Side-chain preferences of a nanobody modelled against a DUF4911 domain-containing protein

The target is a DUF4911 domain-containing protein: MKSYEYIISTDKYNIDFINKVVEAYEGLAIIRTLDRKEGLIKLLTNTYFIDDINLLIDKFRKNGIDMKILEERVWKGEL

The starting nanobody, numbered sequentially along its chain, is: EVQLLESGGGLVQPGGSLRLSCAASGFTFSKYAMSWVRQAPGKGPEWVSGINGNGAMTYYARSVEGRFTISRDNSKNTLYLQMNSLRAEDTAVYYCAKFDPDSYSDSDGTSYHRGQGTLVTVSS

The two are predicted to dock like this:
Amino acid sequence: MKSYEYIISTDKYNIDFINKVVEAYEGLAIIRTLDRKEGLIKLLTNTYFIDDINLLIDKFRKNGIDMKILEERVWKGEL
Amino acid sequence: EVQLLESGGGLVQPGGSLRLSCAASGFTFSKYAMSWVRQAPGKGPEWVSGINGNGAMTYYARSVEGRFTISRDNSKNTLYLQMNSLRAEDTAVYYCAKFDPDSYSDSDGTSYHRGQGTLVTVSS
Repeated sequence: MKSYEYIISTDKYNIDFINKVVEAYEGLAIIRTLDRKEGLIKLLTNTYFIDDINLLIDKFRKNGIDMKILEERVWKGEL
Repeated sequence: EVQLLESGGGLVQPGGSLRLSCAASGFTFSKYAMSWVRQAPGKGPEWVSGINGNGAMTYYARSVEGRFTISRDNSKNTLYLQMNSLRAEDTAVYYCAKFDPDSYSDSDGTSYHRGQGTLVTVSS
């Protein structure tokens, strides 16, 4: 089981709501804000939860929250 | 100027109900996700519930899920919290909160506008 990350562009007005929704699924993922004014966030999870995260992203989109996946990858331990 | 005015608090017995309201002005209400935040004496703030701008998606803290319902009426610029099955641990000042993405006032890059709050006391 490896760490997995998404780099996501969203409307800056939704960053906090996304963060709170993700936090409600305890242990699923962590959100980091990379650039709040540009709406850029990182979602950190593991490879076990990828399907659950993709479903959650789709749920956000269906409810009017733009979620553009810019990158997704297995985390390799780079610093 | 952003203004948020909470109302509907009061003294209620355990098992009772209250409905909180938040009148919003000074911004395009329907654009913003809104939250209810509570603060009990001697404790930090707790995000109780949130709702997205069009009202289609909500979240709840585990401590209130199934008992509280958040809603909004964008035609009236008003946020609501229906609180049922109230318990002593729900006693707190309740604040309506608007996320401000342009503020640099906190350590993770998030900030909120809040009103003055409305006191809810649940006591037998």

All structures and outcomes here are computed, so each verdict rests on a predicted interface and not on a measured affinity.

The first candidate has tyrosine in place of Gly50, in the binder's CDR2 loop, and is a far poorer predicted binder than the start. Gly50 only grazes the target's Phe17, and with tyrosine no reliable binding pose emerges. There is probably too little room for a ring, and the start remains the working design.

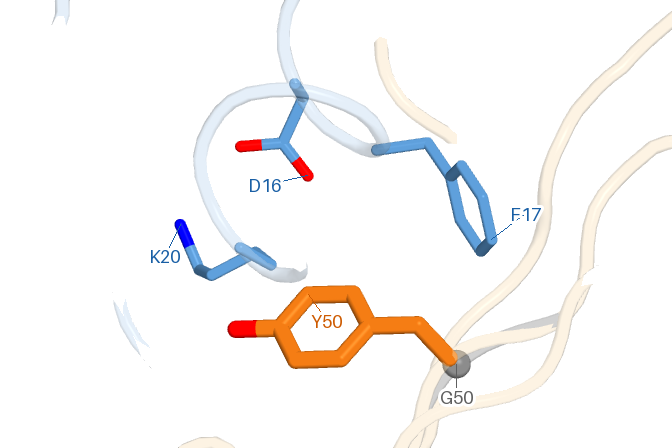
Tyrosine in place of Gly50, overlaid on the earlier pose, with the old residue gray, the new one orange and target Asp16, Phe17 and Lys20 blue. The close-ups each come from a single predicted structure, whose polar contacts are dashed; the discussion ignores those that don't recur across predictions.

Arginine in place of Phe99, in CDR3, is predicted to diminish binding sharply. The phenylalanine rests against target Asp16, whereas the arginine candidate cannot be placed with confidence. Arginine might pair with an aspartate, but the target's nearby Lys12, Lys20 and Arg36 could repel it, and the ring's packing is lost.

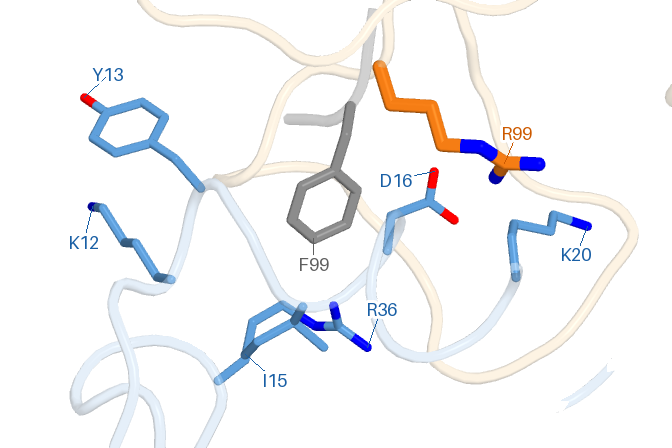
Arginine in place of Phe99, with target Lys12, Asp16, Lys20 and Arg36.

With lysines in place of both Phe99 and Tyr112, the predicted effect is strongly negative. Both CDR3 rings lie against target Asp16, and Tyr112 also hydrogen-bonds to it and to target Lys20. The lysines yield no dependable complex, although the loss cannot be assigned to either swap alone.

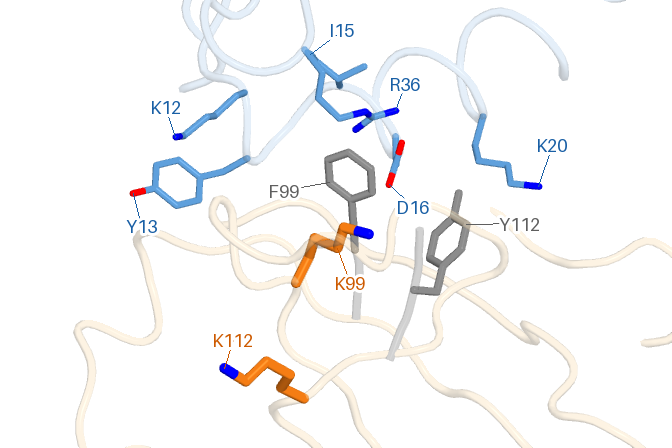
Lysines in place of Phe99 and Tyr112, with target Asp16 and Lys20.

Tyrosine in place of Phe99 is predicted to boost binding. Like phenylalanine, it packs against target Asp16, so the contacts do not explain the gain. One possibility is that a ring tipped with a hydroxyl better suits these polar surroundings. Tyr99 enters the working design.

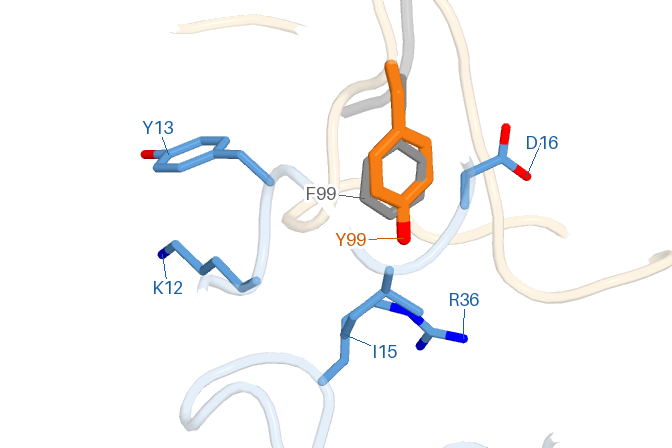
Tyrosine in place of Phe99, with target Tyr13 and Asp16.

Serine in place of Pro101, in CDR3, makes a much poorer predicted binder. The proline nestles against the target's Lys12, Tyr13 and Arg36, while serine leaves the pose uncertain. Proline offers a nonpolar ring and restrains the backbone, and losing either property could unsettle the loop.

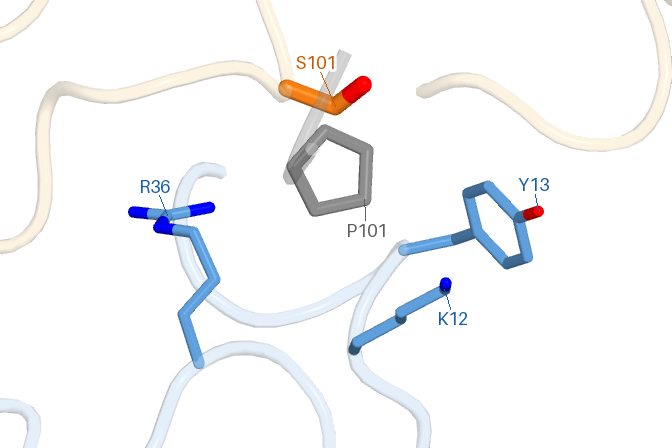
Serine in place of Pro101, with target Lys12, Tyr13 and Arg36.

The next candidate has valine in place of Tyr32, in CDR1, and methionine in place of Tyr59, in CDR2, and the predicted effect is roughly neutral. Val32 keeps the contact with target Tyr13. Met59 still meets target Phe17 and Val21 but gives up Lys20. Neither binder ring appears essential when hydrophobic side chains stand in, but the pair is not carried forward.

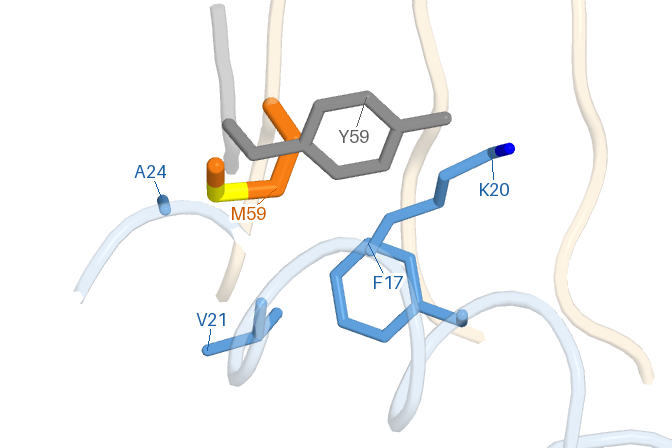
Methionine in place of Tyr59, with target Phe17, Lys20, Val21 and Ala24.

Serines in place of Ala56 and Pro101 are together predicted to diminish binding greatly. Ala56, in CDR2, touches target Asn63, and Pro101 meets target Lys12, Tyr13 and Arg36; after the swaps, no convincing pose is found. Ser101 already causes a large loss by itself, so this candidate says little about position 56.

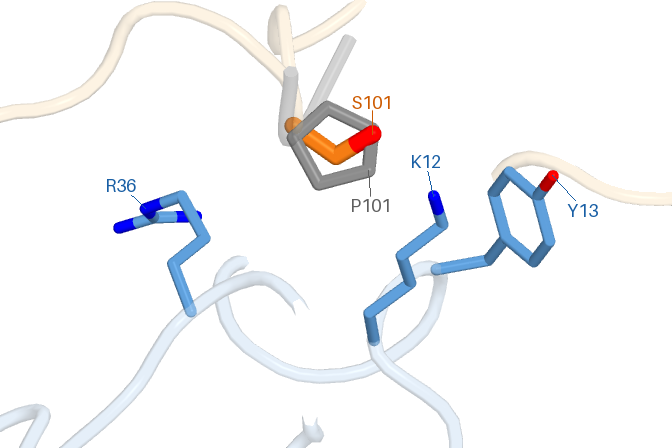
Serine in place of Pro101, with target Lys12, Tyr13 and Arg36.

For serine in place of Asp102, in CDR3, the predicted effect is strongly negative. The aspartate forms a salt bridge with target Lys12, and the serine candidate has no trustworthy placement. A short, neutral side chain presumably cannot make up for that charge pairing.

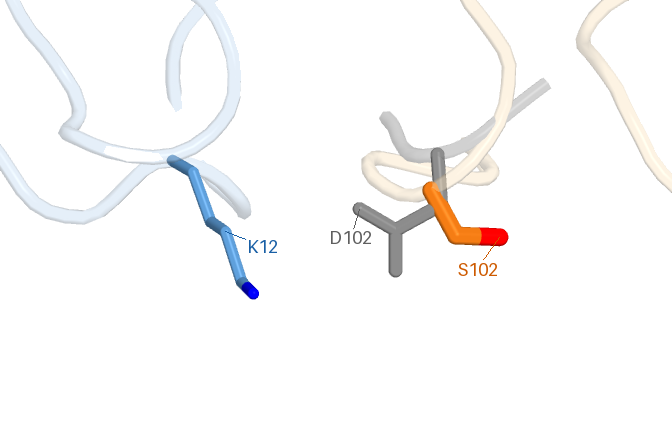
Serine in place of Asp102, with target Lys12.

Glutamine in place of Asp102 gives a far poorer predicted binder. Here too, a complex with a salt bridge to target Lys12 gives way to an uncertain pose. Glutamine can form hydrogen bonds but is uncharged and longer than aspartate, which suggests that polarity alone is insufficient.

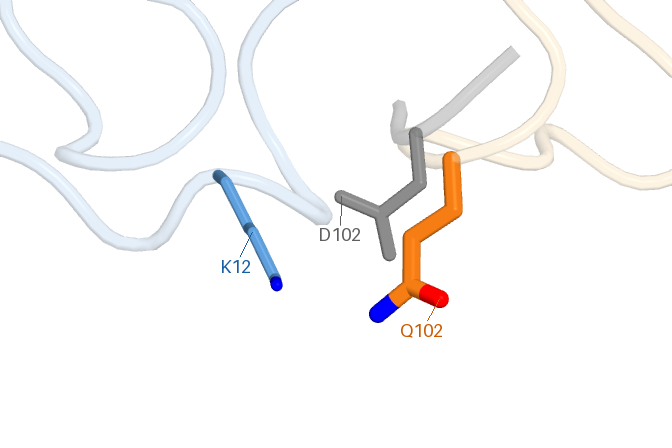
Glutamine in place of Asp102, with target Lys12.

Threonine in place of Tyr99 is predicted to diminish binding severely. It keeps the packing against target Asp16 and even adds a hydrogen bond to it. Elsewhere, however, binder Tyr112 loses its hydrogen bond to that aspartate, binder Pro101 parts from target Arg36, and binder Asn54 no longer bonds to the backbone of target Asn63. A ring at position 99 may therefore support the wider interface in a way that one local bond cannot.

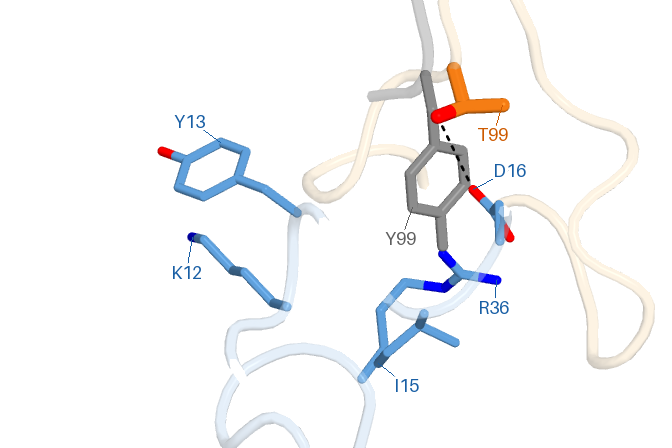
Threonine in place of Tyr99, with target Tyr13, Asp16 and Arg36.

A candidate with histidine in place of Tyr59 and asparagine in place of Asp102 is a poorer predicted binder. His59 retains target Phe17 and Val21 and exchanges Lys20 for Ala24. Asn102 reduces the salt bridge with target Lys12 to a hydrogen bond, and binder Pro101 loses its packing against target Arg36. Asparagine's resemblance to aspartate may be why the loss is milder than with serine or glutamine, though neither swap is tested alone.

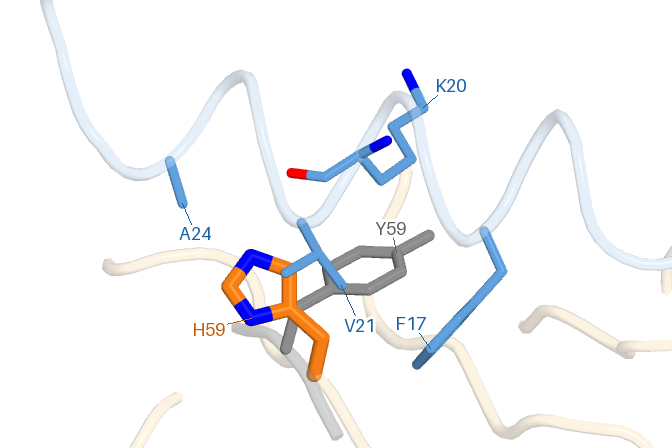
Histidine in place of Tyr59, with target Phe17, Lys20, Val21 and Ala24.

Glycine in place of Pro101 has a strongly negative predicted effect. Without the ring that lies against target Lys12, Tyr13 and Arg36, the binder cannot be positioned reliably. As with serine, lost packing and a looser backbone are both plausible causes.

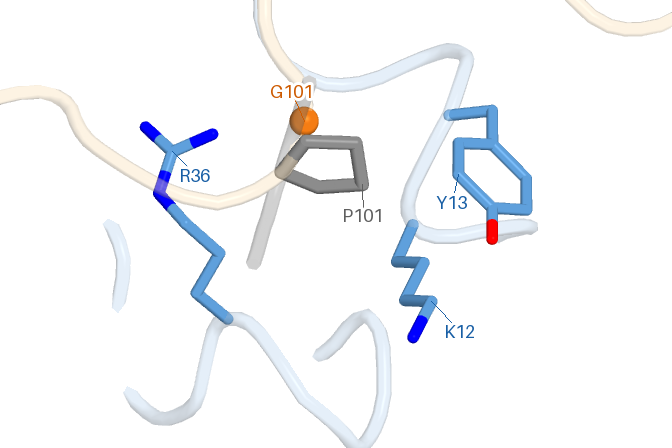
Glycine in place of Pro101, with target Lys12, Tyr13 and Arg36.

Proline in place of Ala33, in CDR1, produces a better predicted binder. Alanine touches only target Phe17, whereas proline reaches Tyr13 as well. Proline rings often sit well against aromatic side chains, and this may outweigh the contact lost between binder Met57 and target Val21. The working design now carries Pro33 and Tyr99.

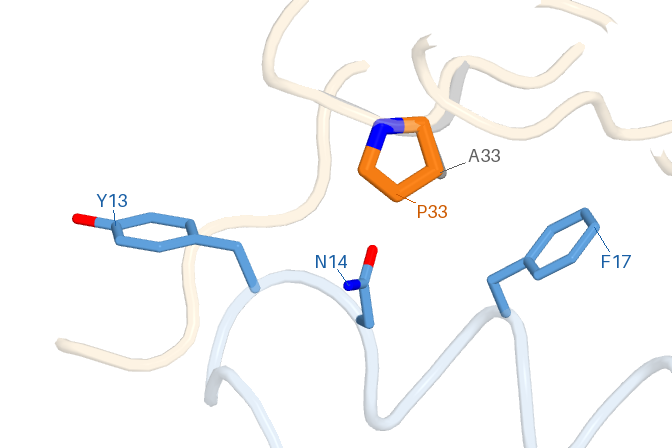
Proline in place of Ala33, with target Tyr13, Asn14 and Phe17.

Phenylalanine in place of Met57, in CDR2, is predicted to diminish binding. Methionine lies among the target's Phe17, Lys59, Phe60 and Asn63. Phenylalanine keeps these partners and adds target Val21, while binder Tyr104 comes against target Arg36. The contacts thus do not account for the decline; perhaps a flexible chain fits this patch more comfortably than a rigid ring.

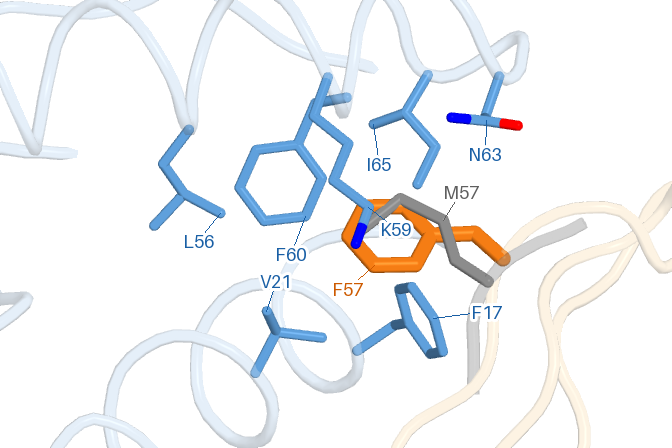
Phenylalanine in place of Met57, with target Phe17, Val21, Lys59, Phe60 and Asn63.

Glycine in place of Pro101, now in the presence of Pro33, gives a much poorer predicted binder. Pro101 packs against target Lys12, Tyr13 and Arg36 and hydrogen-bonds to that arginine through its own backbone, whereas glycine merely brushes Tyr13. Binder Lys31 gains a contact with target Tyr13, but binder Tyr112 stops packing against target Asp16. The CDR3 proline seems just as important in this background.

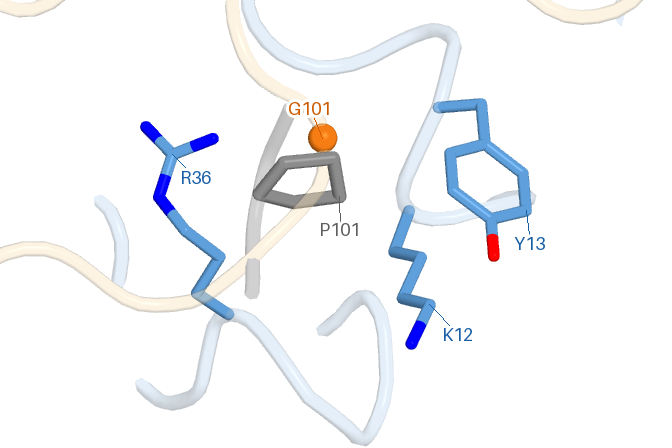
Glycine in place of Pro101, with target Lys12, Tyr13 and Arg36.

With glutamate in place of Tyr59 and proline in place of Thr110, the predicted effect is positive. Tyrosine meets target Phe17, Lys20 and Val21, while glutamate lies against Val21 and Ala24, without a modelled salt bridge. In CDR3, Thr110 has no consistent partner, but Pro110 rests on target Asp16. Binder Met57 also regains target Val21. Either swap or both could be responsible, and both join the working design.

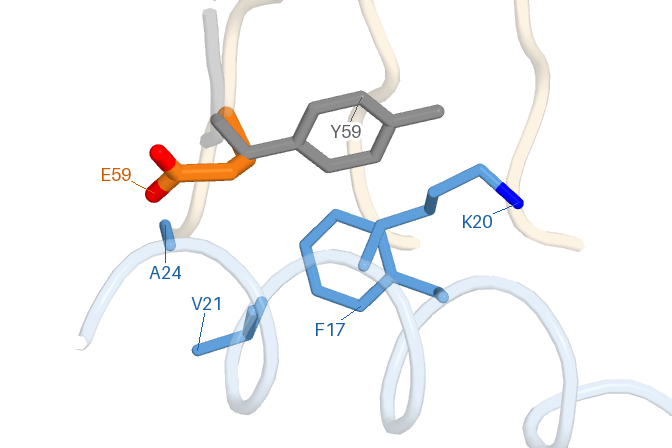
Glutamate in place of Tyr59, with target Phe17, Lys20, Val21 and Ala24.

On this updated design, phenylalanine in place of Met57 is predicted to diminish binding greatly. Both side chains contact target Phe17, Val21, Lys59, Phe60 and Asn63. The difference appears in CDR3, where Tyr99 loses its contact with target Tyr13 and Pro110 leaves target Asp16. The bulkier ring may shift how the whole binder sits, and Met57 is retained.

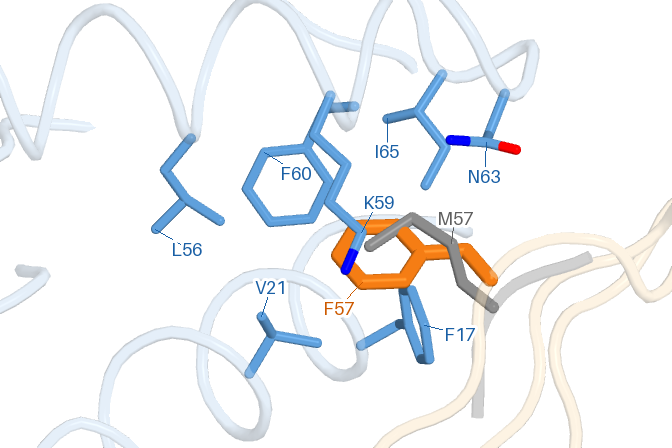
Phenylalanine in place of Met57, with target Phe17, Val21, Lys59, Phe60 and Asn63.

The best design overall carries Pro33, Glu59, Tyr99 and Pro110. It is a far better predicted binder than the start, and its interface is modelled with confidence.

Its sequence is: EVQLLESGGGLVQPGGSLRLSCAASGFTFSKYPMSWVRQAPGKGPEWVSGINGNGAMTEYARSVEGRFTISRDNSKNTLYLQMNSLRAEDTAVYYCAKYDPDSYSDSDGPSYHRGQGTLVTVSS

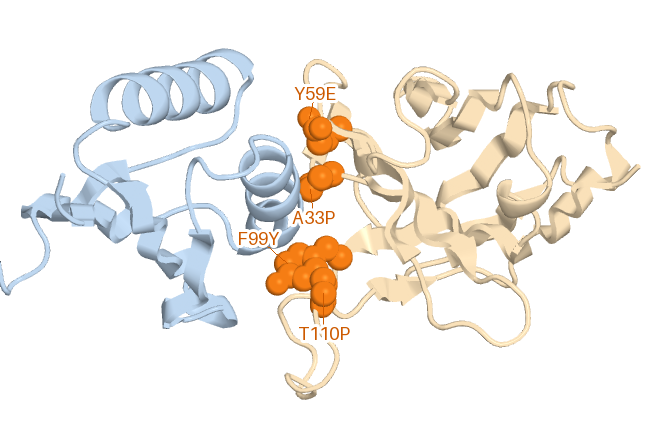
The whole final complex, with the target pale blue, the binder pale orange and the side chains that differ from the start as orange spheres.

Against this target, the predictions favor a CDR3 that combines ring-shaped side chains with a well-placed negative charge. Position 99 does best with an aromatic ring, preferably tyrosine, against target Tyr13 and Asp16, with binder Pro110 and Tyr112 also meeting that aspartate. Position 101 favors proline against target Lys12, Tyr13 and Arg36, and position 102 favors aspartate to pair with the lysine.

Around target Phe17, the predictions favor proline at binder position 33, glycine over tyrosine at 50, and flexible methionine at 57, while binder Asn52 and Asn54 hydrogen-bond to the backbone of target Asn63. Binder positions 32 and 59 look more tolerant, although they are varied only in paired swaps. The predictions argue against bulky rings at 50 or 57, basic or small residues at 99, a flexible replacement at 101 and a neutral one at 102. An added local contact is no assurance of better predicted binding, especially when contacts elsewhere are lost.